An arginine, long and positively charged, stood out beside the largely nonpolar strands of the binding site on the target, a DUF659 domain-containing protein from Glomeromycetes. The binder was a helical miniprotein of 65 residues. All structures and binding outcomes described here were computed, and none was measured.

Target sequence: MYLPQIFENHLTQLKLMFESKPVAITMDETTDDCARSVVNTLFHFRTNTKLVSVDFLIQVNNSTIGSTLLTILTKYNIPFSLPRLFISDSAAYMKKCFHEVLKPVMPQLIHAPCCAHILNLIG

Starting binder: PSLAESVAELVKIFDKSESEGKKALAASSFSDEKNVDSLVEYYQKTKSKREKSVVIMILMHIFFN

This is the structural model for those sequences.
């Protein structure tokens, strides 16, 4: 079976899809039955929305969420100059993550709290 | 029209009717990838919270369409 080849091809396709384009990023956190946080990270550009990472964190705070995103950007070779929107809920740790971790290394980044009103602009 | 004029017009439309604001946003020629950097710069410079909200809506429209 060629699972490693399929994974590498998928990773390459994701890198090409978002290469040199402005990108919006969604981070969504939920808690599983084992009291672990599951963090889903999505990249958006035009009609392309891709789940790029699923991360299991023992502790969720501004530091761990921020380092998770920076690691994902590095993995996909996304320069820190390309993200434009950080889309999350309005939780205090997400706001702290934006102001304390993400904004300092991505000064062009805008925090866009996700809400039903904003999502209805698409539909 | 300038970026400032377009944002101000959208604010007026949204203040009167959310559904008309959504229609105007969807039809806007400013909802184009080439305007992303200008929109970010405008967001950072404006003191108006309503303008900031409208710029976010324009950016969301670009990134989700």
């Amino acid at each position: 079976m060629y699972l490693p080849q399929i994974f590498e091809n998928h990773l390459t396709q994701l890198k090409l899809m978002f290469e040199s384009k402005p990108v919006a990023i969604t981070m969504d956190e939920t808690t599983d039955d084992c009291a672990r946080s599951v963090v889903n990270t999505l990249f958006h550009f035009r009609t392309n929305t891709k789940l790029v990472s699923v991360d299991f964190l023992i502790q969720v705070n501004n530091s761990t969420i921020g380092s998770t995103l920076l690691t994902i950007l590095t993995k996909y070779n996304i320069p820190f100059s390309l993200p434009r929107l950080f889309i999350s809920d309005s939780a205090a740790y997400m706001k702290k993550c934006f102001h304390e971790v993400l904004k300092p290394v991505m000064p062009q980044l805008i925090h866009a709290p996700c809400c039903a009103h904003i999502l209805n602009l698409i539909g | 029209p300038s970026l400032a004029e377009s944002v101000a017009e959208l604010v007026k439309i949204f203040d009167k009717s959310e559904s008309e604001g959504k229609k105007a946003l969807a039809a806007s020629s400013f909802s184009d990838e080439k305007n992303v950097d200008s929109l970010v710069e405008y967001y950072q410079k404006t003191k108006s919270k309503r303008e900031k909200s409208v710029v976010i809506m324009i950016l969301m429209h670009i990134f989700f369409n």

That arginine, the target's R84, formed a salt bridge with binder D37. Binder V40, Y43 and I56 lay against the target's I110, while F63 and F64 met its strands around A24, H44 and I87. Each mutant was made from, and compared with, the best design so far, called the incumbent.

As a result of substituting A to S at position 4 and F to L at position 64, predicted affinity held, and the starting design remained the incumbent. Position 4 made no stable contact. On helix 4, leucine reached the target's H44, I87 and I122 as phenylalanine had, suggesting that the ring was dispensable.

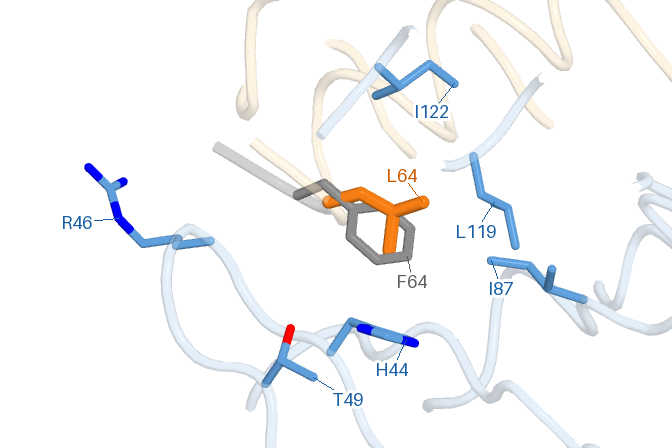
F to L at position 64 near target H44, I87 and I122, with the old side chain gray, the new one orange and target residues blue. Throughout, dashed lines are the polar contacts of just the one model drawn; a bond that most other predictions lack is treated as absent in the text.

The next mutant paired K to E at position 34 with F to L at position 64. Its modelled hold was tighter, and it became the incumbent. Position 34 stayed off the interface, while L64 kept the target's H44 and I87 but left I122. Binder I56 gained target A112, and F63 gained target H44. Since leucine had brought no gain in its earlier pairing, the charge reversal may have mattered, though it was never tried alone.

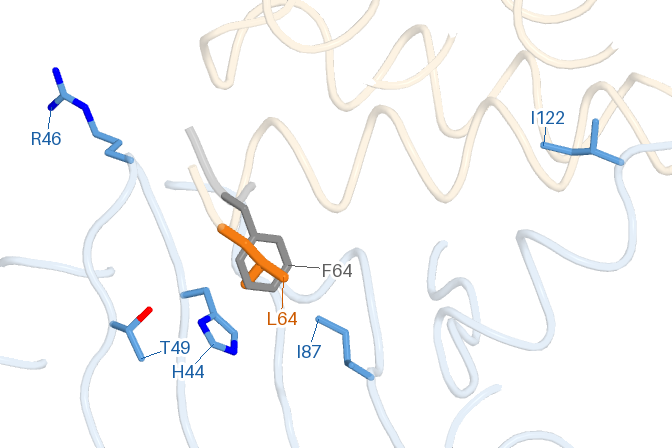
F to L at position 64 beside target H44, I87 and I122.

Per the model, binding after S to D at position 53 and I to R at position 56 moved downward. Neither residue at 53 engaged the target. Arginine kept the target's A112 but lost I110, and the pose shifted, perhaps because a long, charged side chain suited this nonpolar patch poorly.

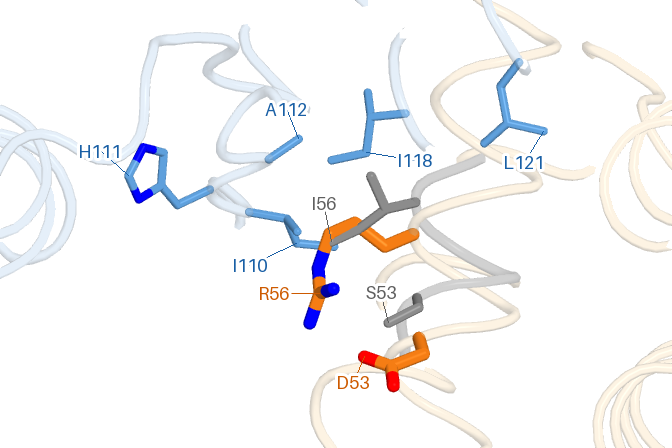
I to R at position 56 and S to D at position 53, near target I110 and A112.

Following D to Y at position 15 and F to V at position 63, the binder was expected to bind far more weakly. It could not be reliably placed on the target. D15 had lain outside the interface, whereas F63 had spanned the target's P22, V23, A24, H44 and R84, a surface that valine was probably too small to cover.

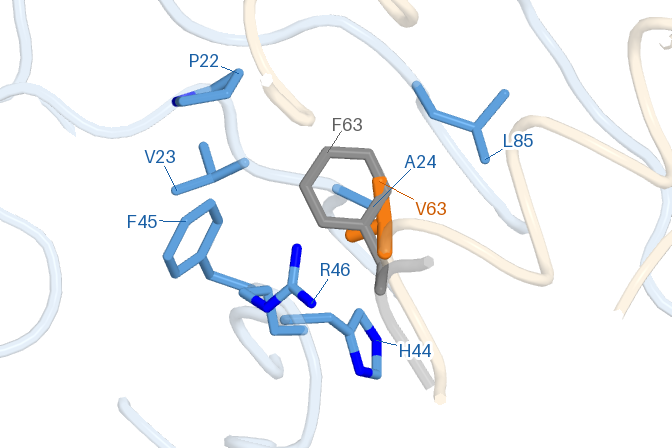
F to V at position 63 among target P22, V23, A24 and H44.

With E to V at position 18 and M to V at position 57, predicted binding trailed that of the incumbent. Previously out of contact, position 18 now grazed the target's N120 and L121, and position 57 traded target I122 for L121. Valine's shorter reach or poorer fit to a helix may have contributed.

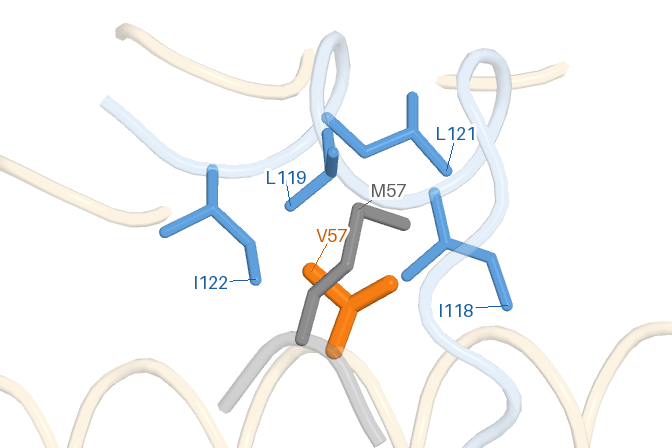
M to V at position 57 near target L121 and I122.

After S to N at position 17 and R to K at position 50, computed affinity was about the same, and the incumbent stayed. Position 17 sat in a loop without stable target contacts. Lysine kept the positive charge at 50 and gave up only a glancing contact with the target's L121.

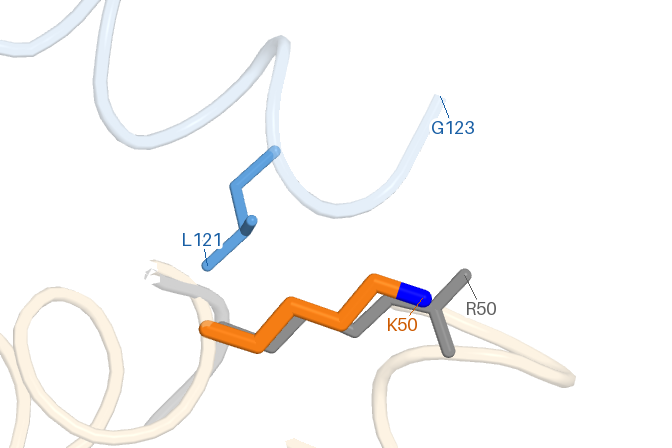
R to K at position 50 near target L121.

Substituting K to R at position 16 and L to F at position 64 left the modelled hold neither tighter nor looser, so neither was kept. Position 16 remained off the interface. The restored phenylalanine met the target's H44 and I87 as leucine had, again suggesting that either hydrophobic side chain served.

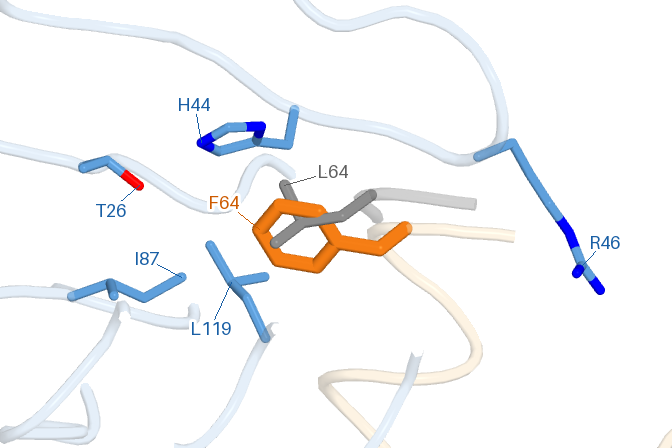
L to F at position 64 beside target H44 and I87.

With Y to Q at position 43 and M to I at position 57, predicted binding moved sharply downward. No dependable pose emerged. On helix 3, Y43 had rested on the target's I110, while M57 on helix 4 had met I122. Losing the ring or introducing a branched side chain could each have been responsible.

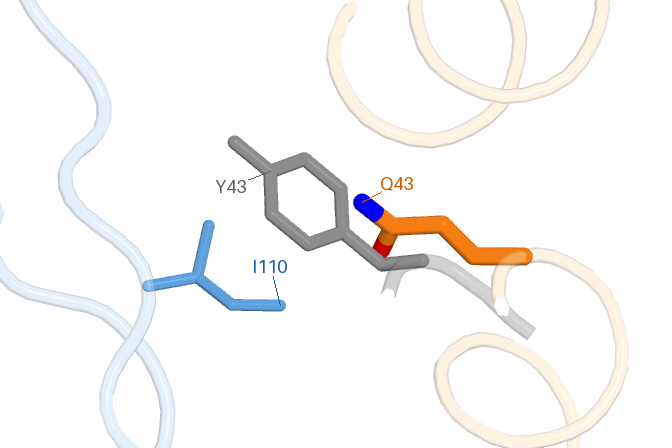
Y to Q at position 43 beside target I110, with the mutant laid onto the earlier pose.

Following D to S at position 15 and E to N at position 33, the binder was predicted to bind as strongly as before, and the incumbent stood. Position 15 made no stable contact. E33 had only brushed the target's K21 and P22, and asparagine only brushed R46, so little seemed at stake.

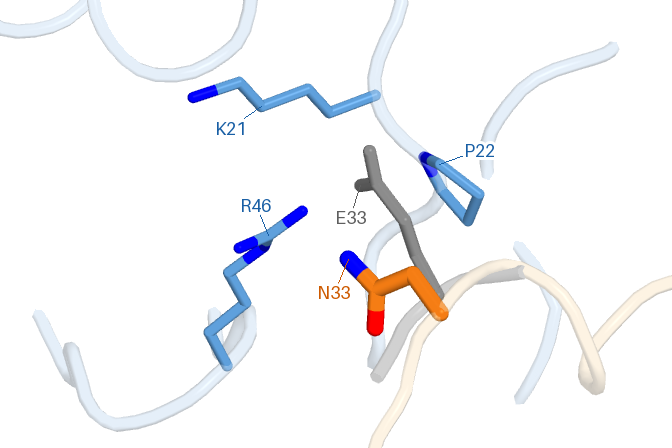
E to N at position 33 near target K21, P22 and R46.

Modelled binding by the mutant with Y to W at position 43 and I to N at position 62 fell far behind the incumbent's. Tryptophan still lay on the target's I110, but binder Q44 lost its hydrogen bond to the backbone of target P107. N62 newly grazed target R46. The larger ring may have fitted poorly, or asparagine may have weakened helix 4.

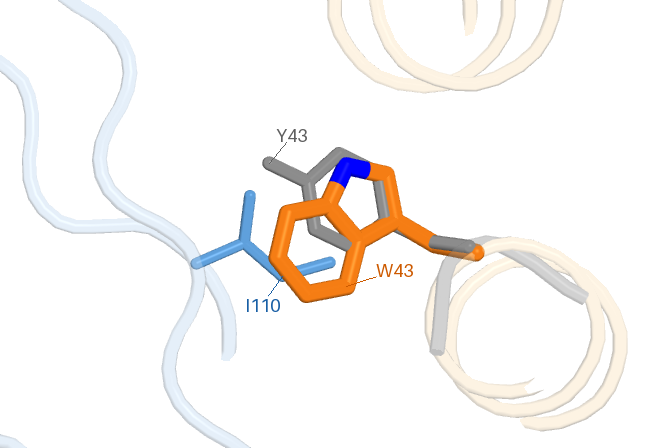
Y to W at position 43 against target I110.

As a result of E to S at position 9 and N to L at position 35, predicted affinity increased, and both substitutions were carried forward. Neither position contacted the target stably, before or after. Elsewhere, binder D32 gained a salt bridge with target R46, and F63 gained target F45. The effect was presumably indirect, perhaps because leucine favors a helix more than asparagine does.

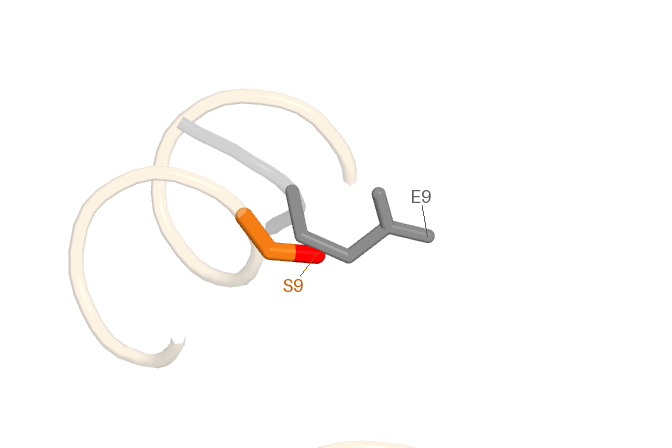
E to S at position 9, with the old binder laid onto the new pose and no target residue close enough to draw.

Another mutant combined H to E at position 61 with F to Y at position 63. Its computed hold was tighter, making it the incumbent. Position 61 lost a faint contact with the target's R46. Tyrosine retained target V23, A24, H44 and R84, gave up F45, L85 and a backbone hydrogen bond to R46, and hydrogen-bonded to the backbone of P22. A similar ring bearing a hydroxyl plausibly suited this spot, although E61 may have shared the credit.

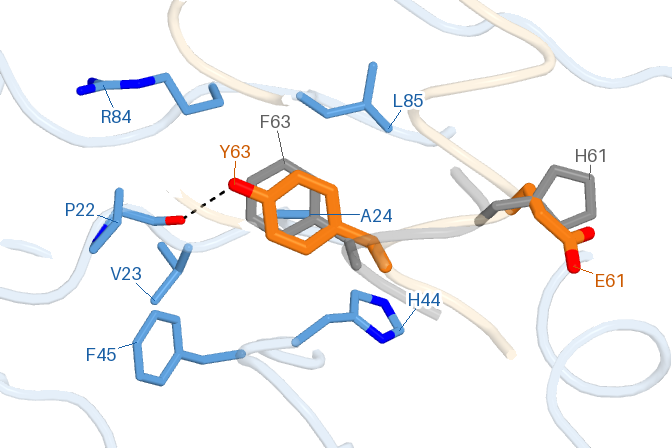
F to Y at position 63 and H to E at position 61, near target P22, V23, A24 and H44.

Per the model, M to Y at position 60 and L to Q at position 64 moved binding steeply downward. Tyrosine kept the target's I87 but lost A112, and polar glutamine abandoned both H44 and I87. Reduced hydrophobic coverage of the strands was a likely cause.

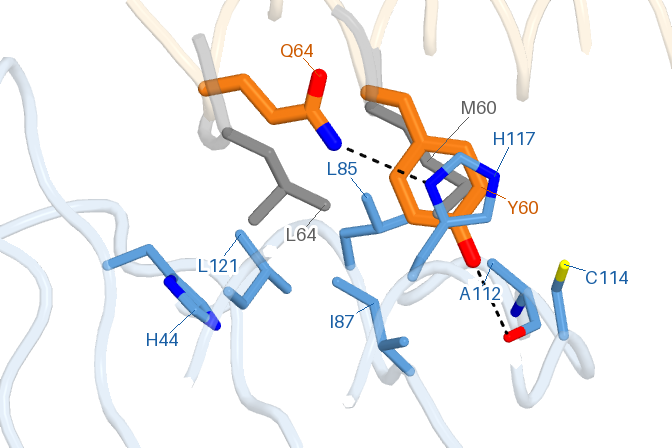
M to Y at position 60 and L to Q at position 64, near target H44, I87 and A112.

Following Y to A at position 43 and L to T at position 64, the binder was expected to bind much more weakly. Alanine scarcely reached the target's I110, and threonine scarcely reached H44 and I87. Both were apparently too short to preserve the earlier packing.

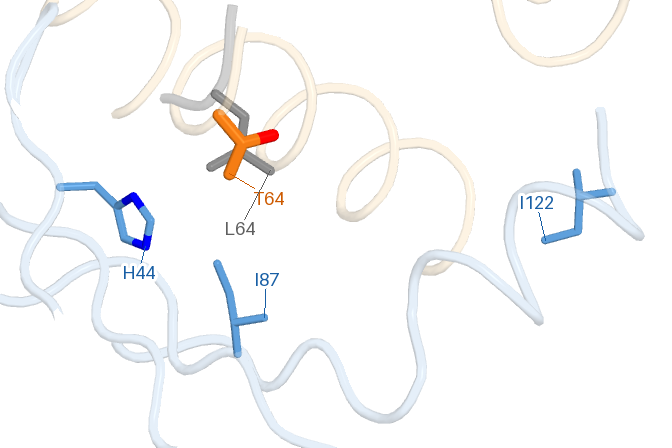
L to T at position 64 near target H44 and I87.

With I to V at position 56 and Y to W at position 63, predicted binding trailed the incumbent's by a wide margin. The shorter valine kept the target's A112 but lost I110. Tryptophan packed broadly and hydrogen-bonded to the backbone of target H44 instead of P22, while binder E33 exchanged its salt bridge with target R46 for one with K21. Broad contact evidently did not ensure a good fit.

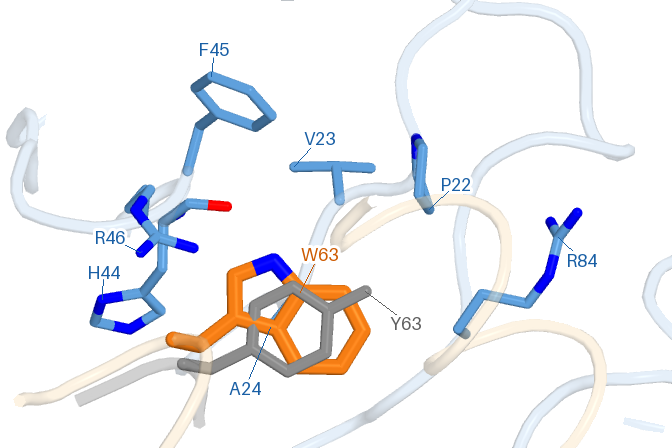
Y to W at position 63 among target P22, A24, H44 and R84.

After D to Y at position 37 and Y to L at position 63, computed affinity decreased greatly. Y37 lay against the target's P22 and R84 but could not form the salt bridge. Leucine reached target F45 and L85, yet lost V23, H44, R84 and the hydrogen bond to P22. Either substitution could have been costly.

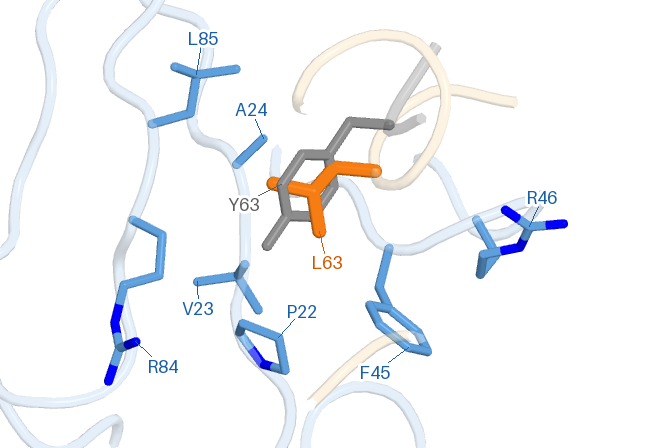
Y to L at position 63 among target P22, A24, F45 and L85.

Substituting D to H at position 37 and L to M at position 59 left the modelled hold about as tight, and the incumbent was retained. Histidine lost the salt bridge and hardly met the target's R84, while flexible methionine extended from target L85 to R84 and I110. Either the bridge was dispensable or the added packing compensated, which cast more suspicion on leucine at 63 in the preceding mutant.

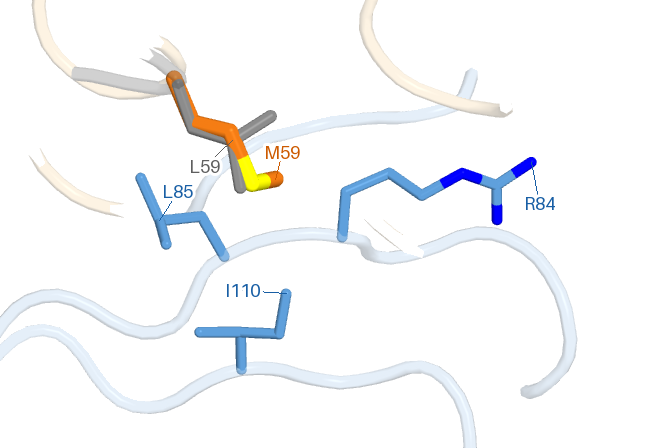
L to M at position 59 beside target R84, L85 and I110.

The best design overall thus carried S9, E34, L35, E61, Y63 and L64. It had a confidently modelled interface and was predicted to bind far better than the starting design.

Final binder: PSLAESVASLVKIFDKSESEGKKALAASSFSDEELVDSLVEYYQKTKSKREKSVVIMILMEIYLN

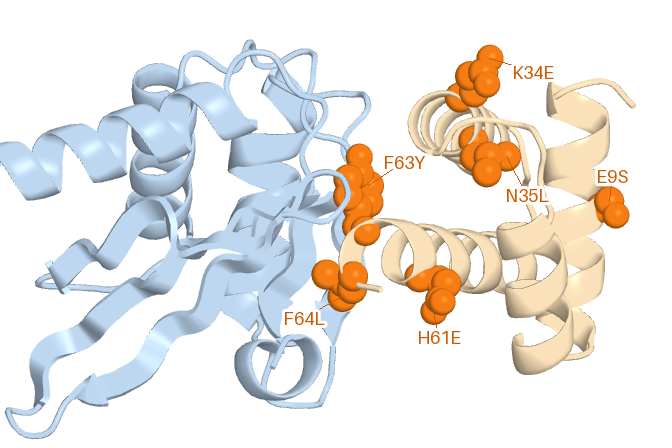
The final complex, with the target pale blue, the binder pale orange and side chains that differ from the start as orange spheres.

Although paired substitutions left individual contributions uncertain, the predictions favored hydrophobic packing from helices 3 and 4 across the target's strands. Binder position 63 called for tyrosine or phenylalanine near target P22 to A24, with the best design using tyrosine, while position 64 took leucine or phenylalanine against H44 and I87. Binder V40, Y43 and I56 covered target I110, M60 covered I87 and A112, and leucine or methionine at 59 met L85. At the edge, acidic binder residues at 33 and 37 paired with target R46 and R84, though neither appeared essential. The predictions argued against valine, leucine or tryptophan at 63, small or polar residues at 64, branched replacements for M57, and the substitutions tried at 43, 56 and 60.